# Mutating a nanobody against ribosomal protein uL24

The target is the bacterial large ribosomal subunit protein uL24.

Target sequence: MRLKRGDQVQVLAGEDRGKGPAEILRVLHETGHVIVKGVNMQTKHVRRSQEDPKGGVREQEGKVHASNVLMWSDKLKRGVRLRYEVRDGKKVRVGTCGTVFD

Starting nanobody, numbered sequentially rather than by an antibody scheme: QVQLVESGGGSVQAGGSLRLSCAASGYTSSIRAMGWFRQAPGKEREGVAALSVYSGRTYYADSVKGRFTVSLDNAKNTVYLQMNSLKPEDTALYYCAAAVVSDVIILSVKSYDYWGQGTQVTVSA

Predicted structure:
């Protein structure tokens, strides 16, 4: 996967379509998903437990398939596609905007 | 590095209304939720009402549903608590709080990282 934790992205689909820049909090490599800050917000009822004696309502980000986000380009103020380039013997990520994202 | 300043507390007779304000400053872009908590003498601090900044949802303790309304003015980074039909059991020190952590249990004291000084609300019979 070309995306990494800490990347800023634009959301392309769903209720959050158009949100950006938004930070990737986690990459789920095995399923091709990401967790994006403030995106796909879910609510879950939390039962009473030793950690939470009163229970309550939890809010957290759900997963987003990586195909539904693009790397944010500050230059273009929108999402851009990435490609790999080799520079100085290292694989780097380069946007269609020309920005190196490593 | 969030600072919270409450205002609007005071004394009122039962059945009356008050509106609390909480102005946030500092790194406010990281705030995920803002809420109101209260503590009566000899009791635990408890969640009253909160708003998720990311989802826009509002949440209320059962004891205040239908009487209290929480709202946010994004332009002023200010959260409000409109308290109607006040009862003597609403008497408490009211705190504004902000959460920046990734997982927020909305009305849980443990989820909130920044706290104001508190503003007293006193409701007489």
């Amino acid at each position: 996967m070309r995306l990494k934790r800490g990347d800023q992205v634009q959301v392309l689909a769903g209720e959050d379509r158009g949100k950006g820049p938004a930070e990737i909090l986690r990459v789920l490599h095995e399923t091709g998903h990401v967790i994006v800050k403030g995106v796909n917000m879910q609510t879950k009822h939390v039962r009473r437990s030793q950690e939470d004696p009163k229970g309550g309502v939890r809010e957290q980000e759900g997963k987003v398939h990586a195909s539904n986000v693009l790397m944010w380009s500050d230059k273009l103020k929108r999402g851009v596609r990435l490609r790999y380039e080799v520079r100085d013997g290292k694989k780097v990520r380069v946007g269609t905007c020309g920005t190196v994202f490593d | 590095q969030v600072q919270l300043v409450e205002s609007g507390g005071g004394s009122v007779q039962a059945g009356g209304s008050l509106r609390l304000s909480c102005a946030a400053s500092g790194y406010t872009s990281s705030i995920r939720a803002m809420g109101w908590f209260r503590q009566a003498p000899g009791k635990e601090r408890e969640g009253v009402a909160a708003l998720s900044v990311y989802s826009g949802r509002t949440y209320y303790a059962d004891s205040v549903k239908g009487r209290f309304t929480v709202s946010l003015d994004n332009a002023k980074n200010t959260v409000y608590l409109q308290m109607n039909s006040l009862k003597p059991e609403d008497t408490a020190l009211y705190y504004c709080a902000a959460a920046v952590v990734s997982d927020v249990i909305i009305l849980s004291v443990k989820s909130y990282d920044y706290w104001g000084q508190g503003t007293q609300v006193t409701v007489s019979a």

All the structures and effects described here are model predictions, and none has been checked by experiment.

## Mutant 1

The first mutant combines Arg32Tyr in CDR1, Tyr54Phe in CDR2, and Asp103Glu and Val104Ile in CDR3, and predicted affinity rises over the starting design.

Arg32 forms a salt bridge with target Glu61, whereas Tyr32 hydrogen-bonds to it and also lies against target Lys37. Phe54 keeps the old tyrosine's contacts with target Lys37, Gly38 and Met41. Position 103 trades a salt bridge to target Arg58 for contact with target Gln60 and a backbone hydrogen bond to target Glu59. Ile104 retains the valine's backbone bond to Glu59. Nearby, binder Ser102 gains a hydrogen bond to target Glu61, and binder Ile105 reaches target Asp52.

Better packing and backbone pairing may outweigh the lost salt bridges, though no single mutation can take the credit. All four are carried forward as the running best.

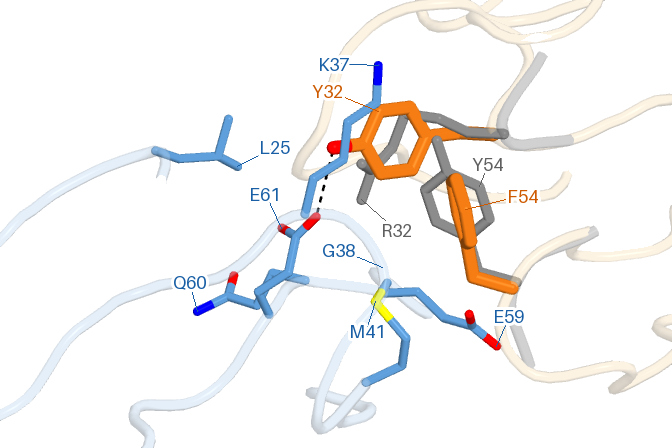
Tyr54Phe and Arg32Tyr near target Lys37, Gly38, Met41 and Glu61, with old side chains in gray, new ones in orange and target residues in blue. Throughout, dashed lines are the polar contacts of just the one model drawn; the text counts only contacts that most of the models share.

## Mutant 2

With Arg57Ser and Tyr59Gln in CDR2 and Ile105Thr and Ile106Ser in CDR3, the modelled interface deteriorates sharply, and the nanobody can no longer be placed reliably.

In the running best, binder Arg57 rests on target Thr43, and binder Tyr59 covers target Val57 and hydrogen-bonds to target Glu59. Binder Ile105 touches target Asp52, while Ile106 pairs its backbone with target Val57 and leans on Glu59. Smaller polar replacements probably remove too much packing surface.

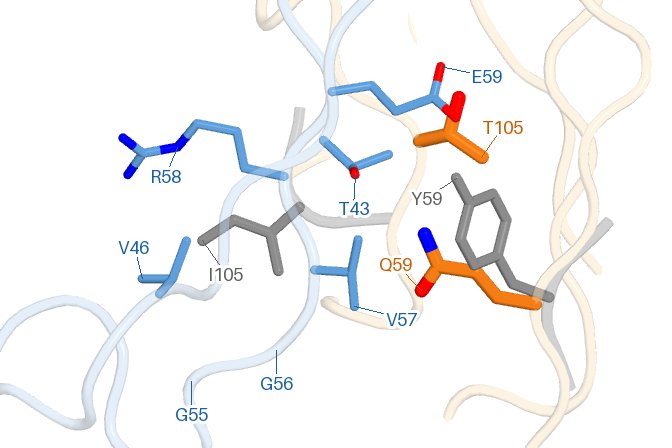
Ile105Thr and Tyr59Gln overlaid on the earlier pose, near target Val46, Val57 and Glu59.

## Mutant 3

Arg57Thr alone makes predicted affinity fall. The long CDR2 arginine reaches target Thr43, but threonine loses that contact and only grazes target Glu59. Reach seems to matter here, and a positive charge may also help near the glutamate. Arg57 stays.

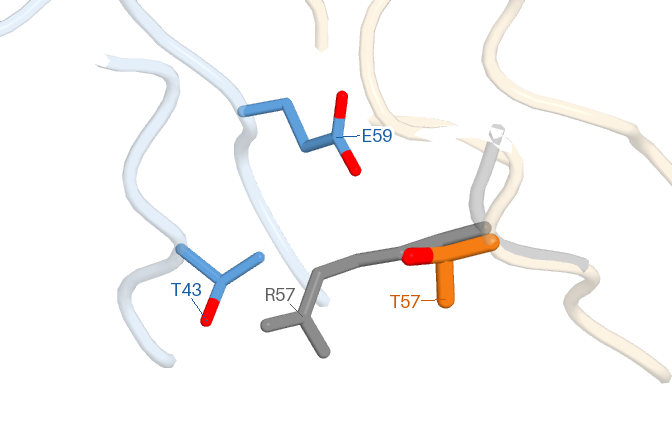
Arg57Thr beside target Thr43 and Glu59.

## Mutant 4

Ser52Arg, Arg57Gly and Tyr59Arg in CDR2, together with Glu103Ser in CDR3, cause a steep fall in predicted affinity.

No dependable complex emerges, so only the old contacts are informative. Binder Ser52 and Tyr59 both hydrogen-bond to target Glu59, and arginines might seem natural partners for it, but they may be too long to fit. The mutant also removes the side chains that touch target Thr43 and Gln60, so the cause cannot be singled out.

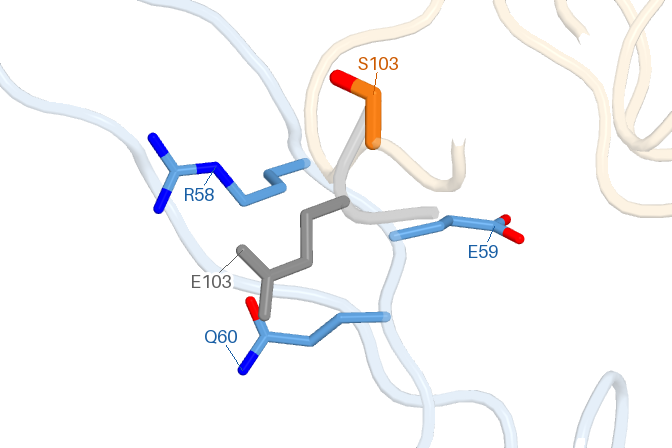
Glu103Ser superimposed on the earlier pose, next to target Arg58, Glu59 and Gln60.

## Mutant 5

Under Tyr32Asp, the modelled interface deteriorates severely, leaving no credible binding pose. The CDR1 tyrosine lies against target Lys37 and Glu61 and hydrogen-bonds to the latter. Aspartate could in principle pair with the lysine, but it gives up the ring and brings a negative charge toward the glutamate. Either could explain the loss.

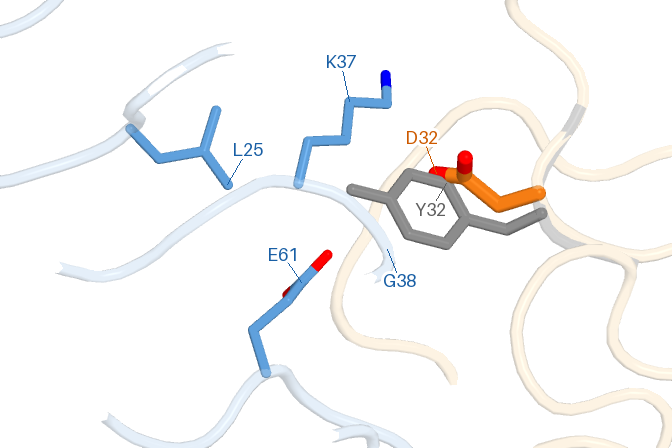
Tyr32Asp among target Leu25, Lys37, Gly38 and Glu61.

## Mutant 6

Ser30Asn and Tyr32Gln in CDR1 join Ser55Val and Tyr59Asp in CDR2, and predicted affinity falls heavily.

Binder Ser30 only brushes target Lys37, while binder Ser55 hydrogen-bonds to target Glu59. The new contacts cannot be read because the pose is too uncertain. Losing both tyrosine rings is a plausible cause, especially with an aspartate introduced near target Glu59.

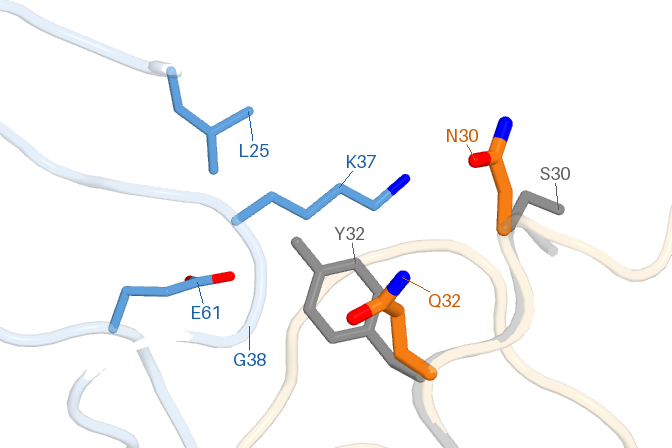
Tyr32Gln and Ser30Asn laid over the earlier pose, near target Lys37 and Glu61.

## Mutant 7

Phe54Glu brings a large fall in predicted affinity, with no convincing docked arrangement. This CDR2 ring covers target Gly38, Met41 and part of Lys37. A glycine and a methionine offer a surface suited to a flat, nonpolar group. Glutamate would probably shed water there without enough compensation, even with a lysine nearby.

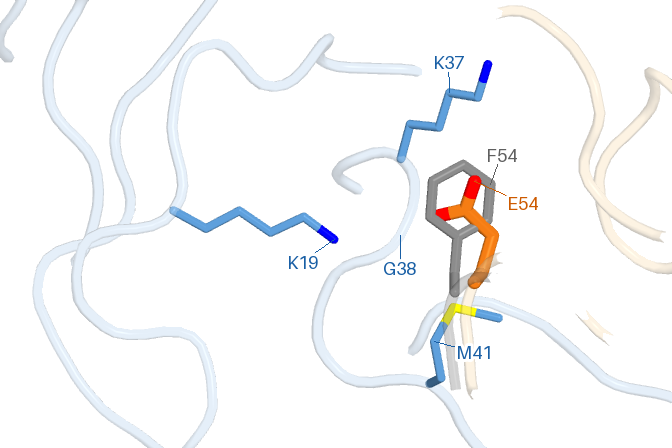
Phe54Glu facing target Lys37, Gly38 and Met41.

## Mutant 8

The modelled interface deteriorates with Ser102Asp. The CDR3 serine hydrogen-bonds to target Glu61, whereas aspartate puts its own negative charge close to that carboxylate. Exchanging a hydrogen-bond donor for a repulsive neighbour is the likely cost, and Ser102 is retained.

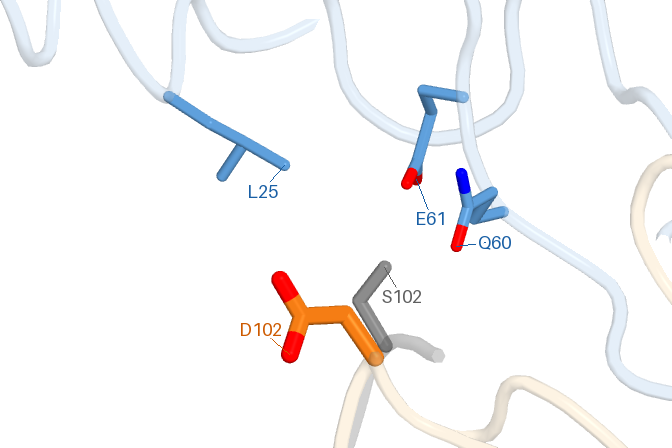
Ser102Asp near target Leu25, Gln60 and Glu61.

## Mutant 9

Tyr59Glu sends predicted affinity far below the running best, and the model finds no trustworthy pose. The binder's tyrosine lays its ring against target Val57 and Glu59 and hydrogen-bonds to the glutamate. The replacement has neither the ring nor a donor group, and it probably adds charge repulsion too.

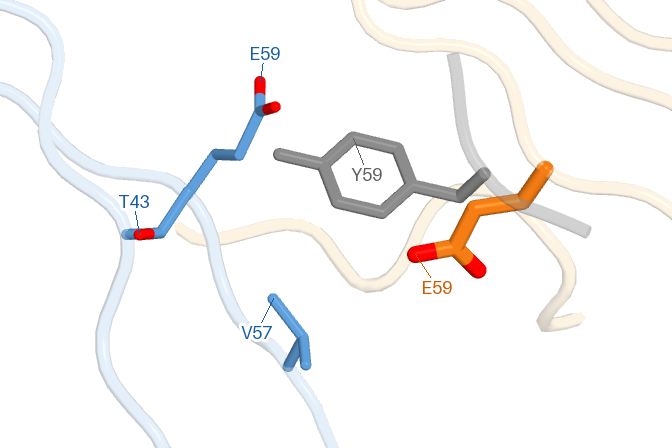
Tyr59Glu with target Thr43, Val57 and Glu59.

## Mutant 10

Tyr32Asn, Ser55Arg, Arg57Ile and Ile106Phe alter all three CDRs, and the modelled interface deteriorates drastically.

The binder loses the ring beside target Lys37 and Glu61, the hydroxyl at position 55 that bonds to target Glu59, and the arginine that reaches target Thr43. Phe106 could still pair its backbone with target Val57, although its bulk might interfere. Without a reliable structure, these effects cannot be separated.

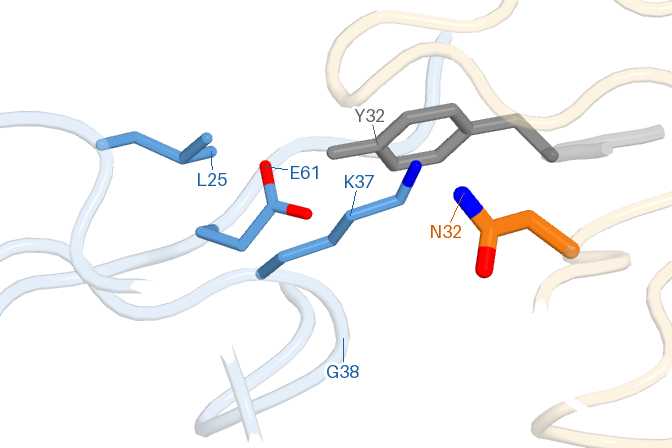
Tyr32Asn close to target Lys37, Gly38 and Glu61.

## Mutant 11

Combining Ser55Asn and Tyr59Arg in CDR2 with Ile104Asn and Ile105Lys in CDR3 makes predicted affinity fall steeply.

In the running best, binder Ser55, Tyr59 and the Ile104 backbone all hydrogen-bond to target Glu59, and binder Ile105 touches target Asp52. The new positive charges look complementary on paper, yet no well-defined complex results. Besides losing the tyrosine, the mutant removes β-branched isoleucines that may help keep CDR3 extended for backbone pairing.

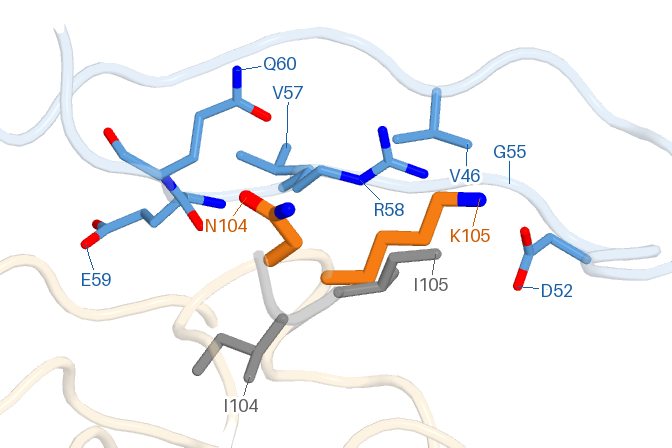
Ile105Lys and Ile104Asn overlaid on the earlier pose, near target Val46, Asp52, Arg58 and Glu59.

## Mutant 12

Ser55Val by itself leaves predicted affinity essentially unchanged.

The CDR2 serine's hydrogen bond to target Glu59 gives way to valine packing against that residue and target Met41. The backbone of binder Val100 gains a hydrogen bond to target Lys37, while binder Arg57 loses target Thr43 and binder Tyr59 loses its packing against Glu59. Gains and losses appear to cancel, so this mutation alone is unlikely to explain mutant 6. The running best keeps Ser55.

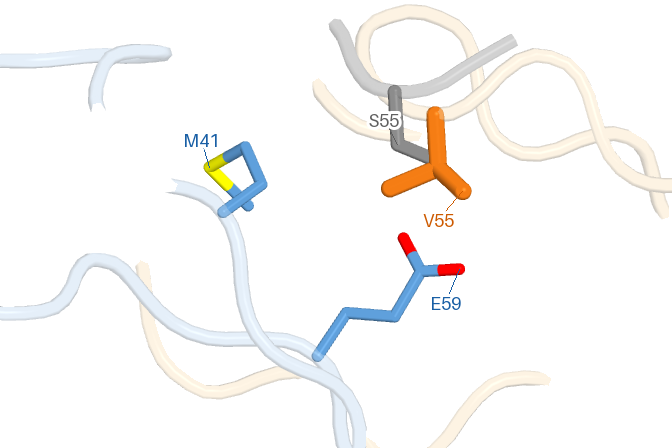
Ser55Val alongside target Met41 and Glu59.

## Mutant 13

With Tyr59Lys, the modelled interface deteriorates badly and the binding position becomes uncertain. Lysine might have paired with target Glu59, but it fails just as glutamate does in mutant 9. Since opposite charges give the same result, the likelier explanation is the missing tyrosine, whose rigid ring covers target Val57 while positioning a hydroxyl for Glu59.

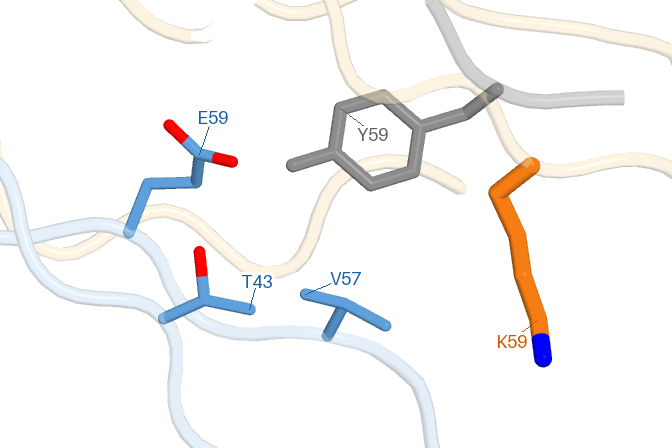
Tyr59Lys near target Thr43, Val57 and Glu59.

## Mutant 14

Phe54Tyr restores the original CDR2 residue, and predicted affinity holds about level. The ring still covers target Gly38 and Met41, although contact with target Lys37 drops away. Set beside mutant 7, this suggests that the ring matters and the hydroxyl is optional. It also hints that the gain in mutant 1 comes mainly from the other mutations. Phe54 remains.

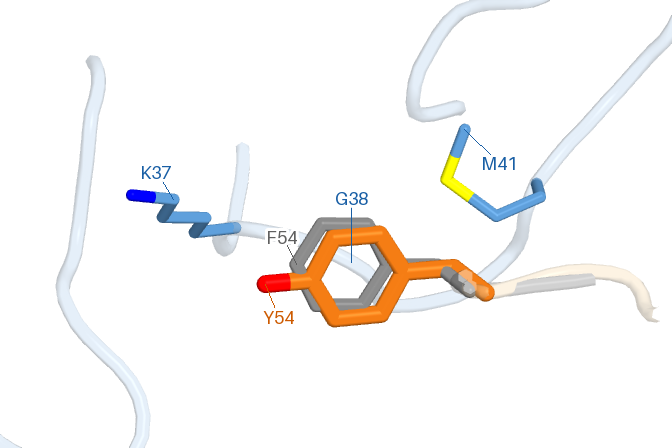
Phe54Tyr against target Lys37, Gly38 and Met41.

## Mutant 15

Ser52Gly removes a CDR2 side chain, and the modelled interface improves.

Serine hydrogen-bonds to target Glu59, whereas glycine hardly contacts it, so the local contacts do not explain the gain. Glycine may relieve crowding or let the loop settle differently. In the new model, binder Tyr32 also reaches target Met41, and binder Phe54 sits on target Gly38 and Met41 without Lys37. This mutant becomes the running best.

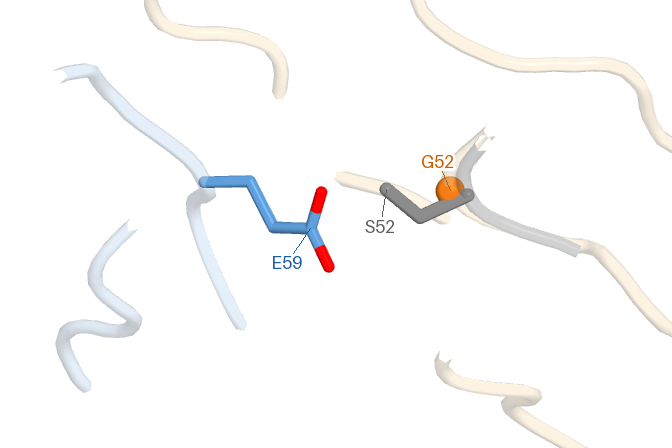
Ser52Gly next to target Glu59.

## Mutant 16

Tyr32Pro, Gly52Glu, Tyr59Phe and Ile104Glu together produce a large fall in predicted affinity, and no pose can be trusted.

Proline removes the CDR1 ring that touches target Lys37, Met41 and Glu61. Both new binder glutamates occupy positions near target Glu59, where repulsion is likely. Phe59 keeps a ring but cannot make the tyrosine's hydrogen bond to that residue. With so much else changed, the value of that hydroxyl remains unknown.

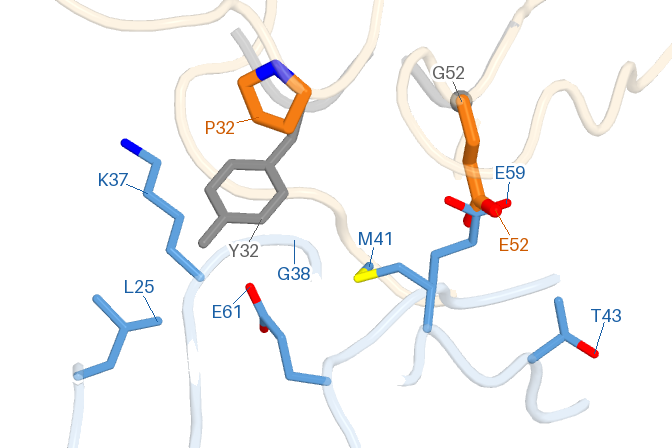
Tyr32Pro and Gly52Glu superimposed on the earlier pose, near target Lys37, Met41, Glu59 and Glu61.

## Mutant 17

The modelled interface deteriorates greatly with Ser30Glu in CDR1, Phe54Thr in CDR2, and Ser102Asn and Glu103Asn in CDR3.

Binder Ser30 has only a marginal contact with target Lys37, but Phe54 covers target Gly38 and Met41, Ser102 bonds to target Glu61, and Glu103 meets target Glu59 and Gln60. The mutant cannot be docked with any certainty. Losing the ring at position 54 would fit mutant 7, though the other mutations may contribute.

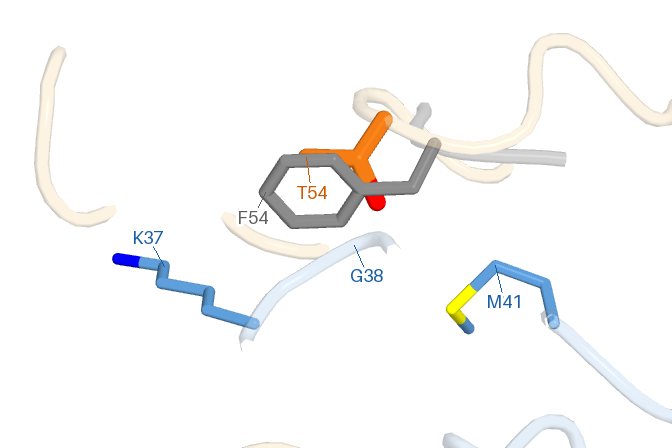
Phe54Thr beside target Lys37, Gly38 and Met41.

## Mutant 18

Predicted affinity falls with Ser102Thr. Threonine keeps a hydroxyl, yet it makes only glancing contact with target Glu61 where serine forms a hydrogen bond. Its extra methyl may turn the hydroxyl away or crowd CDR3. Both single mutations here lose that bond and do worse, so Ser102 stays.

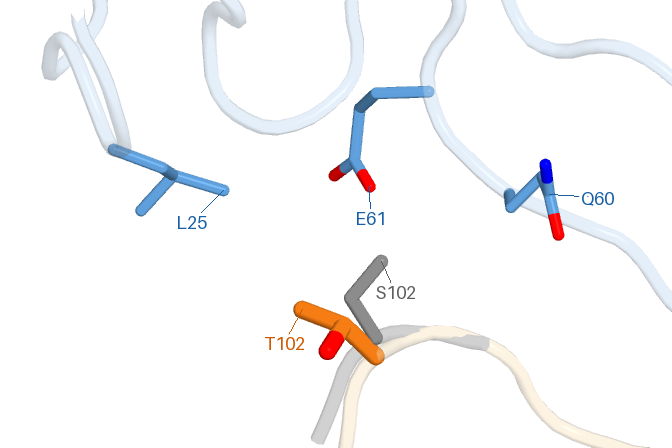
Ser102Thr with target Leu25, Gln60 and Glu61.

## Mutant 19

Ile106Leu makes no appreciable difference to predicted affinity. Leucine preserves the CDR3 backbone bond to target Val57 and the contact with target Glu59. It also touches target Arg58, while binder Ile105 loses target Gly56. Either aliphatic shape seems to support the backbone pairing, and Ile106 is kept.

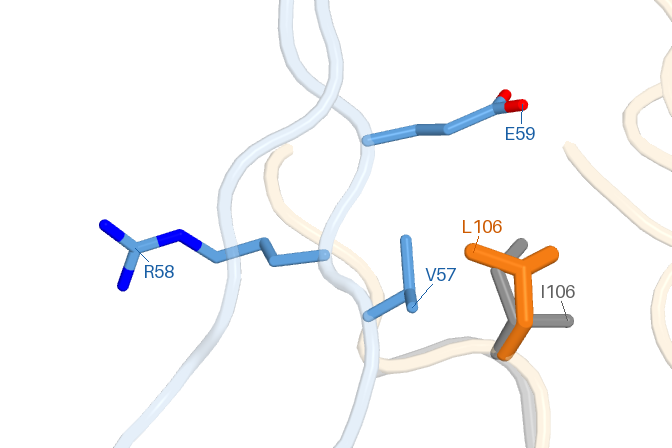
Ile106Leu along target Val57, Arg58 and Glu59.

## The final design and what the predictions favor

The overall best is mutant 15, carrying Arg32Tyr, Ser52Gly, Tyr54Phe, Asp103Glu and Val104Ile. Its predicted affinity is far above that of the starting nanobody, although the modelled interface is only moderately certain.

Final sequence: QVQLVESGGGSVQAGGSLRLSCAASGYTSSIYAMGWFRQAPGKEREGVAALGVFSGRTYYADSVKGRFTVSLDNAKNTVYLQMNSLKPEDTALYYCAAAVVSEIIILSVKSYDYWGQGTQVTVSA

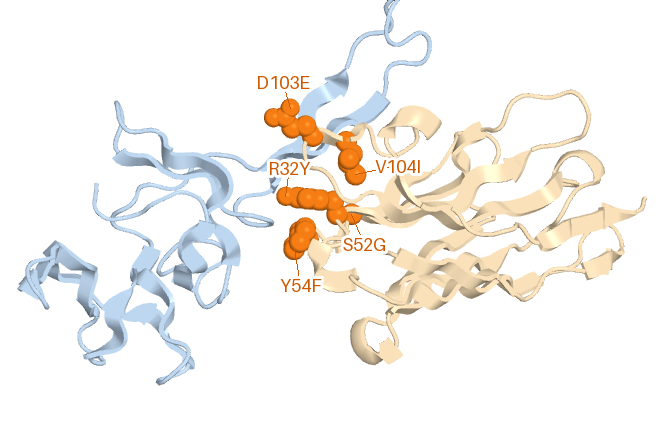
The whole final complex, with the target in pale blue, the binder in pale orange and side chains that differ from the start as orange spheres.

The modelled site centres on the target strand from Val57 to Glu61, and the predictions favor a CDR3 that pairs with it backbone to backbone. Binder Glu103 and Ile104 bond to target Glu59, and Ile106 bonds to target Val57. Isoleucine or leucine suits position 106, while binder Ile105 rests against target Val46, Asp52 and Gly56.

Around that strand, the models favor aromatic side chains on the binder: Tyr32 against target Lys37, Met41 and Glu61, phenylalanine or tyrosine at 54 over target Gly38 and Met41, and Tyr59 across target Val57 and Glu59. Elsewhere on the binder, serine is preferred at 102 for its bond to target Glu61, arginine over threonine at 57, and glycine over serine at 52. Position 55 accepts serine or valine.

The predictions argue against trading those rings for charged side chains, even when the charge looks complementary, and against adding acidic groups that face target Glu59 or Glu61. Even an extra methyl at binder position 102 is disfavored.